Matching a Mixed Surface: A Minibinder Against a Solimonas TPR Protein

The target was a tetratricopeptide repeat-containing protein from Solimonas, or possibly one domain of it. Its binding site posed a chemical problem, because no single kind of side chain could suit all of it. At one end lay a greasy patch of M51, A54, F58, L62 and P90. The middle was polar and charged, with Y127, R133, N161 and E167. At the other end, P193, M194, V197 and W198 sat beside the charged K200 and E201. A binder had to be oily in some places and polar in others, often within a few residues. Every structure described here, and every gain, loss or draw, came out of a computer and not from a laboratory bench.

The target sequence: MKRCVDDRLLPLLCAVLLSACSTPPLRSDAPPRAAAPQAATPASPAAGSTMAAAQTRFEAALKLMQDGQREAAVAALQALCRDYPQFSGPYTDLGILYSKMQRRDAAIASFAQALQRNPDNVVALNYLGGLYREAGDYTRAEQAYQQAQRVRRDYAPSYLNLAILYELSLHRPQQALSQYRLYQQYAGAQAQPMVTVWIKEIELAGAAPSNRVVAGAGP

The binder was a 93-residue minibinder, and it was the first working design: MEELIKEIKELFGDDIDEDFLEELKNDDDISEEDLEELIEKLREAKEKGEDNSYDVMKILSENEKIYEKLREYFKKKPNSFGNSKSSHENEEI

This is the structural model for those sequences.
């Protein structure tokens, strides 16, 4: 369960969520998924046009999500997963929708399917880390956030969420401070303003106030 | 209080729930004096054009009760500061 478990947790999570993906066999349409990717068709430029068609439908589903039409977005994304099972994005956005609908098991299963298709999907990794933190599995939460950082060093959301995990769940304020500062660096102008206050709070309570009290003795 | 709720809603947009705003509106922990001082600072910042999100958050954080309620609300959420403004968190197929 130590480092070896950590290395196997990500693939094991994919394997566990692959078992949760027994949904296709449970839906009894798994064998006829006939997800004959058009790549198996007559070797035309169909792969490019398959991507374009899938992309158009995906952007329509994203608009449904942005407009708050959750049920329609779920239906559109589910259809995309059936028609284009090779893409990680639709599974990722299903996971996000399920998470917002408080359907944790469905969200985890969707993110696992996304990671099966693309183990480097930082959005899925970041959301999965959050679901593990909610479940109290801080080891898996930390591993998921760190993996997102390894895949994309400037993926700001994972630094924010890891900082919160260190501060509130693991009670490691100095590690939290480092992650909050990296978040601000990578998020730049899009950094959430609340984090500036959280950094100051940690500095005053842990690292700075002790030194200041010893050196200055006054507020 | 209604003015403060408006400012908080403008600052956080869709990242903050109406249920939380209603709970904050009905909270008795905030003294009338502190509320008036906070609103005056927000108005002054607007008049000076110093009302970007960092300036507003800095002003809000000066009130301990408001800050603690916001802090607890956002730190309970697993990913509350997503891409609520300009883009969906995942746009890659």
């Amino acid at each position: 369960m130590k480092r070896c478990v950590d290395d196997r947790l990500l693939p094991l999570l994919c394997a566990v969520l692959l078992s949760a993906c027994s949904t296709p066999p449970l839906r009894s349409d798994a064998p006829p998924r006939a997800a004959a990717p058009q790549a198996a068709t007559p070797a035309s430029p169909a792969a490019g046009s398959t991507m374009a068609a899938a992309q158009t439908r995906f952007e329509a589903a994203l608009k449904l999500m942005q407009d708050g039409q959750r049920e329609a977005a779920v239906a559109a994304l589910q259809a995309l997963c059936r028609d284009y099972p090779q893409f990680s994005g639709p599974y990722t956005d299903l996971g996000i929708l399920y998470s917002k609908m408080q359907r944790r098991d469905a969200a985890i299963a969707s993110f696992a399917q996304a990671l099966q298709r693309n183990p480097d999907n930082v959005v899925a990794l970041n959301y999965l880390g959050g679901l593990y933190r909610e479940a109290g599995d801080y080891t898996r939460a930390e591993q998921a956030y760190q993996q997102a950082q390894r895949v994309r060093r400037d993926y700001a959301p994972s630094y924010l969420n890891l900082a919160i995990l260190y501060e509130l769940s693991l009670h490691r304020p100095q590690q939290a401070l480092s992650q909050y500062r990296l978040y601000q660096q990578y998020a730049g102008a899009q950094a959430q303003p609340m984090v500036t206050v959280w950094i100051k709070e940690i500095e005053l309570a842990g690292a700075a106030p002790s030194n200041r009290v010893v050196a200055g003795a006054g507020p | 209080m209604e003015e403060l709720i408006k400012e908080i809603k403008e600052l956080f947009g869709d990242d903050i729930d109406e249920d939380f705003l209603e709970e904050l509106k009905n909270d008795d922990d905030i003294s009338e004096e502190d509320l008036e001082e906070l609103i005056e600072k927000l108005r002054e910042a607007k008049e000076k054009g110093e009302d970007n999100s960092y300036d507003v958050m800095k002003i809000l954080s000066e009130n301990e009760k408001i800050y603690e309620k916001l802090r607890e609300y956002f730190k309970k959420k697993p990913n509350s500061f997503g891409n609520s403004k300009s883009s969906h968190e995942n746009e890659e197929i």

The first mutant carried three mutations, K75->L, N90->I and I93->Q. In the binder, K75 on helix 5 formed a salt bridge with the target's E167 and packed against L168 and W198. N90, in the C-terminal loop, hydrogen-bonded to D93 and to the backbone of G89. I93, at the very end of the chain, sat among A54, Q55, F58, F87 and P90. This mutant was predicted to be damaging, so the working design stayed as it was. No reliable pose came back, so there were no new contacts to read. One likely problem was polarity, since glutamine offered a polar amide to the greasy surroundings that I93 had filled, but the three effects could not be separated.

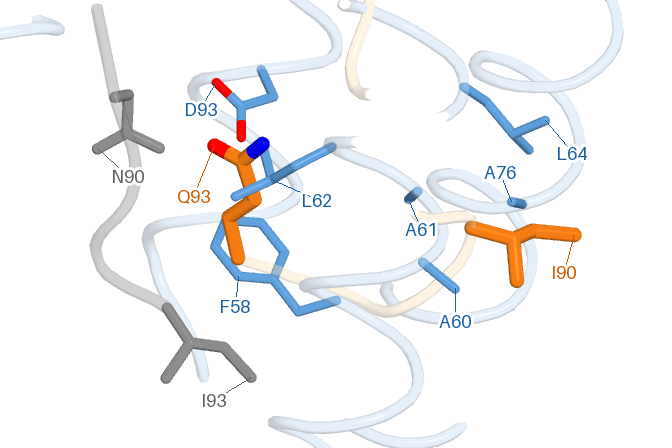
Close-up of N90->I and I93->Q, old side chains gray, new ones orange and target residues blue, including F58, L62 and D93, with the variant laid onto the earlier design's pose. The close-ups each come from a single predicted structure, whose polar contacts are dashed; the text goes by what most predictions agree on, which may be fewer bonds.

The next mutant combined L11->Y, E68->S and E89->D. L11 on helix 1 packed against P193, E68 on helix 5 had no steady target contact, and E89 in the loop packed against Y127 and hydrogen-bonded to it. Computed binding went down, and the mutant was set aside. Y11 made only a glancing contact with P193, S68 still met nothing, and D89 lost Y127 and just grazed R152. Aspartate is one carbon shorter than glutamate, which may be why it no longer reached Y127.

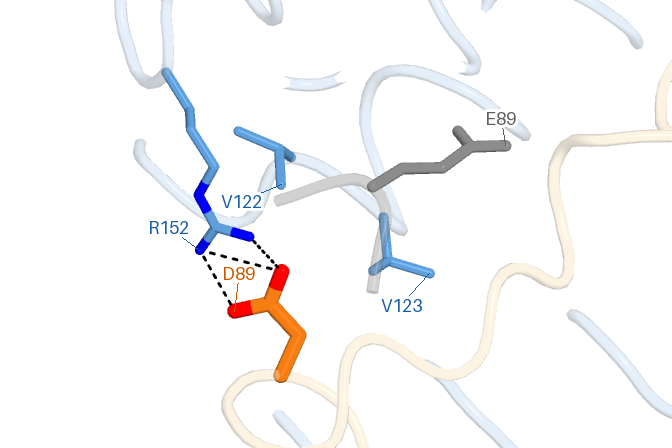
Close-up of E89->D near the target's V122, V123 and R152, with the old binder laid onto the new pose.

E68->K came next, on its own. It reversed a charge at a position with no steady target contact. The mutant ranked lower in the predictions, and the working design kept its glutamate. K68 found no steady partner either. The pose shifted, P78 gained a contact with I164, and Y67 lost its packing against E201. These small exchanges do not really explain the result.

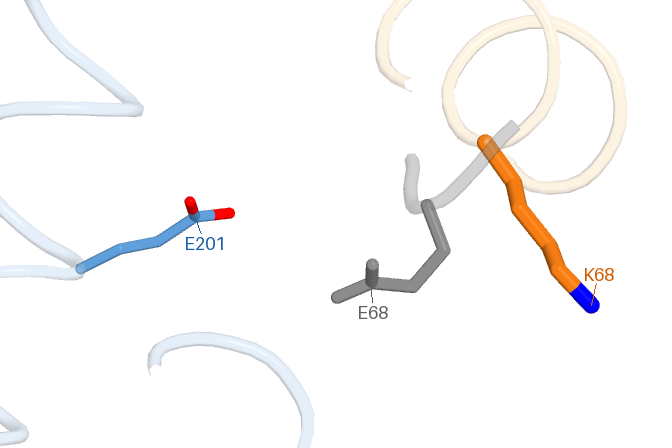
Close-up of E68->K near the target's E201.

Then came Y54->S, Y67->E and E68->Q. Y54 on helix 4 packed against P193 and hydrogen-bonded through its side chain to the backbone of A191. Y67 on helix 5 packed against M194, V197 and E201, and also hydrogen-bonded to E201. The trio was predicted to destabilize the complex and was not carried forward. The model could not place it with confidence. Y67->E probably hurt, because it set one negative charge near another, that of E201.

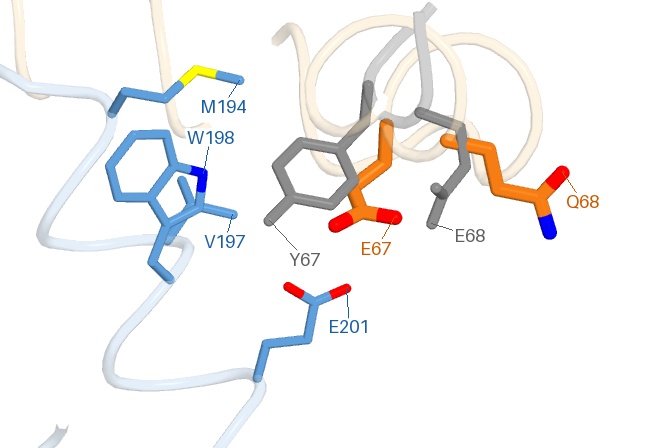
Close-up of Y67->E and E68->Q near the target's M194, V197, W198 and E201, with the variant laid onto the earlier design's pose.

Another triple mutant held S61->P, K77->F and E91->D. S61 on helix 4 packed against V197, K77 gave a backbone hydrogen bond to R133, and E91 in the loop lay against L62. This one was predicted to be severely damaging, and the working design was unchanged. Again there was no trustworthy pose. Proline fits poorly inside a helix, so S61->P is a reasonable suspect, though not a proven one.

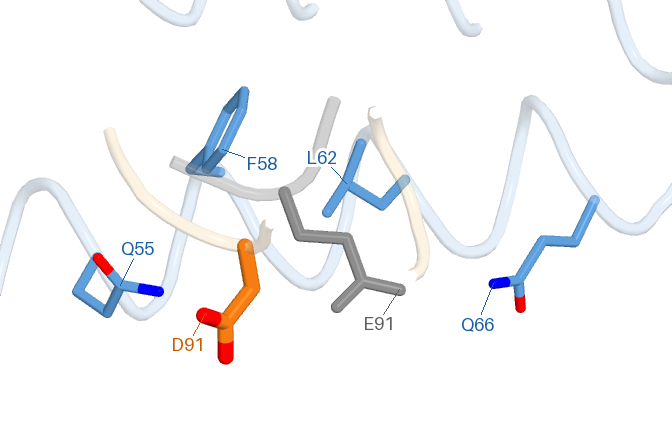
Close-up of E91->D near the target's Q55, F58, L62 and Q66.

M57->I, K75->R and K77->F were then made together. M57 on helix 4 packed against P193 and M194, while K75 and K77 had the roles already described. Computed binding went down, and these mutations were dropped too. With no dependable pose, the cause stayed open. K75->R kept the positive charge, so holding that charge was not enough to rescue the set.

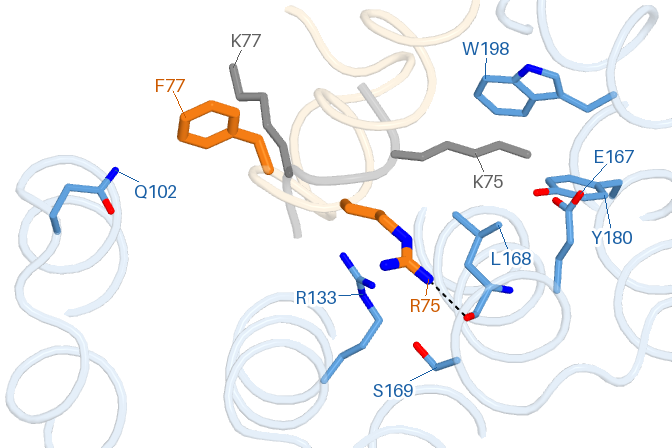
Close-up of K75->R and K77->F near the target's R133, E167, L168 and W198.

The next mutant was a single one, E92->L. In the loop near the C-terminus, E92 only brushed F58 and G89. The mutation was predicted to be advantageous, and the working design now carried L92. The leucine packed against A54, Q55, F58, F87 and P90, and its backbone hydrogen-bonded with the backbones of S88 and G89. I93 gave up A54, Q55 and F58 but picked up M51. The likely reason is simple: an oily side chain suited an oily patch better than a charged one did.

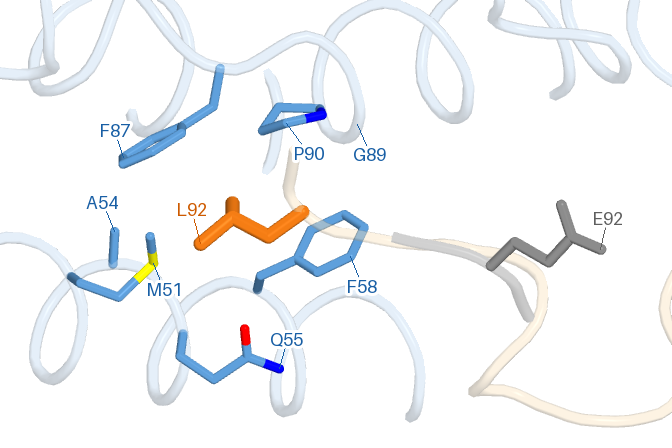
Close-up of E92->L near the target's A54, F58, F87 and P90, with the old binder laid onto the new pose.

On that background came L70->Q, K75->Y and H88->Y. L70 packed against M194. K75 still had its salt bridge with E167 and its packing against L168 and W198, and its backbone hydrogen-bonded to R133. H88 had no steady contact. The mutant ranked much higher in the predictions, and all three mutations were carried forward. Q70 stayed on M194. Y75 kept the backbone bond, packed against R133, I164 and L168, and hydrogen-bonded to S169. Y88 packed against R152 and Y155 and hydrogen-bonded to R152. The tyrosines may have helped because each brings both a ring and a hydroxyl, but the credit belongs to the group, and the pose moved as well.

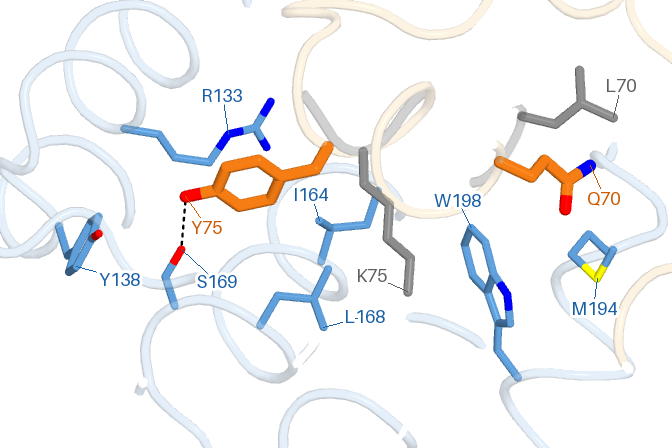
Close-up of K75->Y and L70->Q near the target's R133, I164, L168, S169 and M194.

F74->Q was tested alone. F74 on helix 5 packed against Q192 and W198. Losing it was predicted to be severely damaging, so the phenylalanine stayed. Q74 made only faint contact with I164, Q192 and W198, and nearby Y75 let go of L168. Glutamine has no aromatic ring to set against W198, which probably accounts for much of the drop.

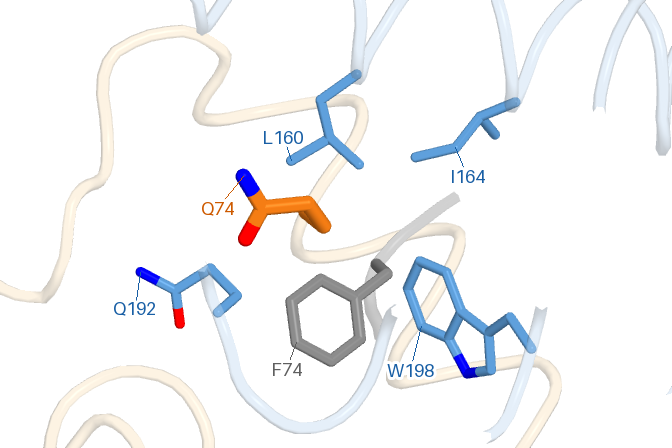
Close-up of F74->Q near the target's L160, I164, Q192 and W198.

The same F74->Q was then joined by G82->E and E91->Y. G82 had no steady contact, and E91 barely met F58 and G89. The combination was predicted to destabilize the complex strongly, and the working design held. This time Q74 did pack against Q192 and W198, E82 touched nothing steadily, and Y91 only skimmed F58. Y75 lost I164, and P78 lost a backbone hydrogen bond to N161. Since F74->Q had done comparable harm alone, it was probably a large part of the trouble.

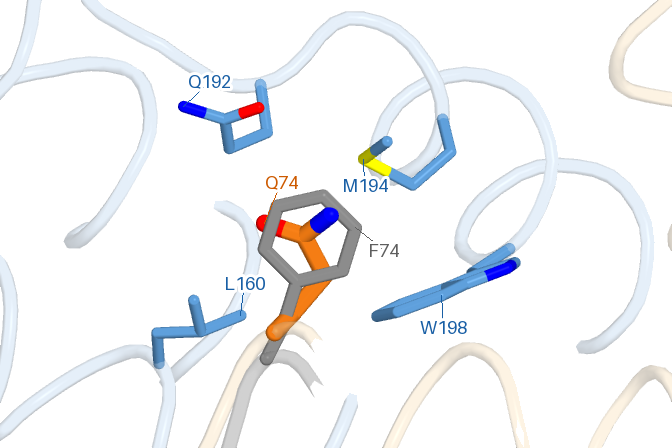
Close-up of F74->Q near the target's L160, Q192, M194 and W198, with the old binder laid onto the new pose.

V56->A, G82->E and E91->Y followed, with F74 intact. V56 on helix 4 had no steady target contact. Computed binding went down sharply, and nothing was kept. Yet there were new contacts: E82 hydrogen-bonded to Y127, and Y91 packed against N121 and V123. Against that, Y67 lost M194 and E201. The pose had shifted, and the contacts alone do not settle why the mutant did so badly.

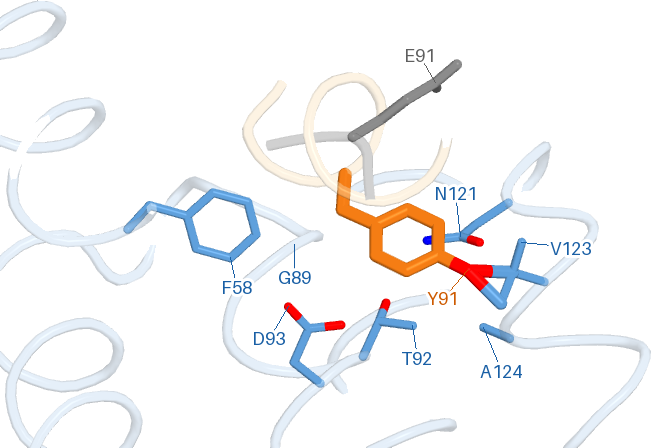
Close-up of E91->Y near the target's F58, D93, N121 and V123.

Next were E68->A, Y88->A and L92->I. By now E68 packed against A215, while Y88 and L92 had the contacts described above. The trio was predicted to be severely damaging, and the working design did not change. None of the three new residues held a steady contact. Alanine removed both the ring and the hydroxyl of Y88, a plausible loss, but L92->I cannot be judged separately.

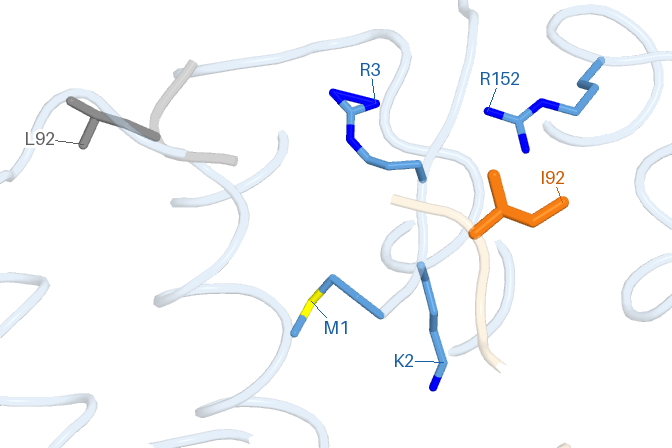
Close-up of L92->I near the target's M1, K2, R3 and R152, with the old binder laid onto the new pose.

E68->K, S80->I and L92->E were tried together. S80 had no steady contact. This mutant ranked far lower in the predictions and was discarded. K68 met nothing, I80 scarcely reached L160 and Q192, and E92 only brushed F58 and G89. Putting a charge back into the greasy patch probably contributed, in keeping with the earlier gain from E92->L alone.

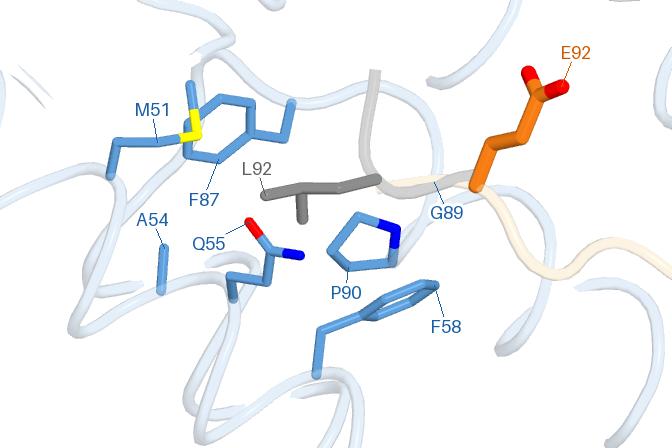
Close-up of L92->E near the target's A54, F58, F87 and P90.

G82->E and E91->Y then returned, this time with I8->L. I8 on helix 1 had no steady target contact. The mutant was predicted to be advantageous, and all three mutations joined the working design. None of them gained a firm contact, although S53 now packed against P193. The contacts leave the gain largely unexplained. The earlier set with V56->A differed only in having that mutation in place of I8->L, so V56->A hurt, I8->L helped, or both.

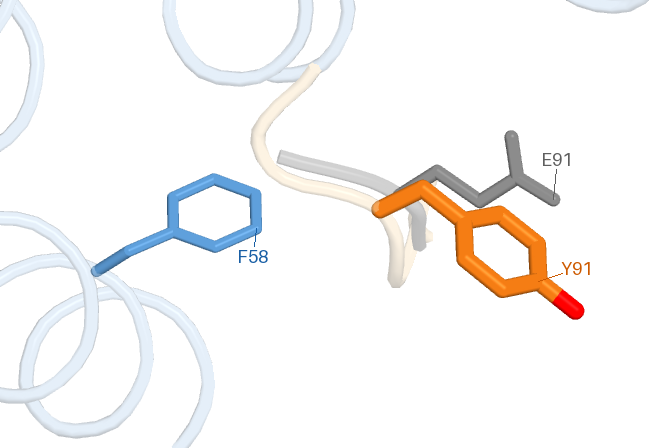
Close-up of E91->Y near the target's F58.

Then came Q70->L, Y75->R and K77->E. Q70 packed against M194, Y75 had its contacts with R133, I164, L168 and S169, and K77 barely met R133 and N161. The set was predicted to be severely damaging, and the working design stood. No confident pose emerged. Arginine has no aromatic ring to replace that of Y75, which may be part of the reason.

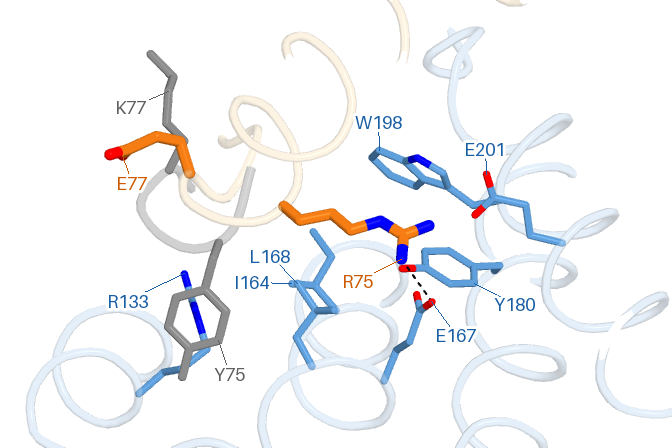
Close-up of Y75->R and K77->E near the target's R133, I164, E167 and L168.

That left the mutant with I8->L, G82->E and E91->Y as the best overall, built on E92->L and the L70->Q, K75->Y, H88->Y set. It was predicted to bind far better than the starting design: MEELIKELKELFGDDIDEDFLEELKNDDDISEEDLEELIEKLREAKEKGEDNSYDVMKILSENEKIYEKQREYFYKKPNSFENSKSSYENYLI

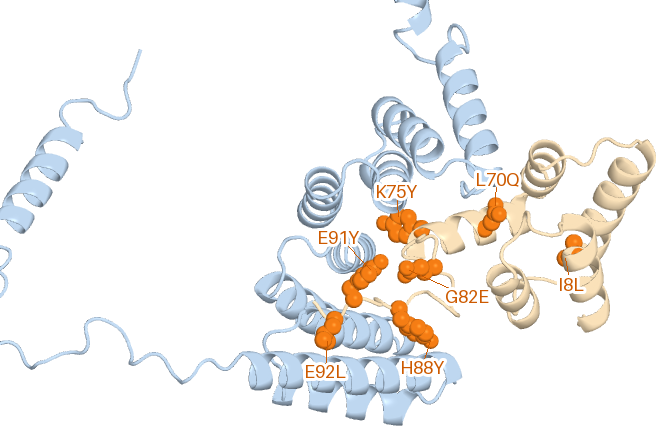
The whole final complex, target pale blue and binder pale orange, with the side chains that differ from the start shown as orange spheres.

So what did this target want, as far as the predictions can say? At the greasy end, they favored an oily residue at 92, best supported for leucine, with I93 beside it against M51 and F87. Glutamate there was a poor match. Along helix 5, they favored an aromatic at 74 against W198, and glutamine was no substitute. Position 75 did best as tyrosine, near R133, L168 and S169; leucine and arginine appeared only in failing groups. Y67 met M194, W198 and E201, and R71 paired with E167, so a negative charge at 67 looks unwise. On helix 4, Y54 and M57 covered P193, M194 and V197, and proline at 61 is best avoided. Glutamine at 70 and tyrosine at 88 came in with a winning group, so their own shares remain unknown. E68 is worth leaving alone: replacing it with lysine alone was predicted to hurt, for reasons the contacts do not show.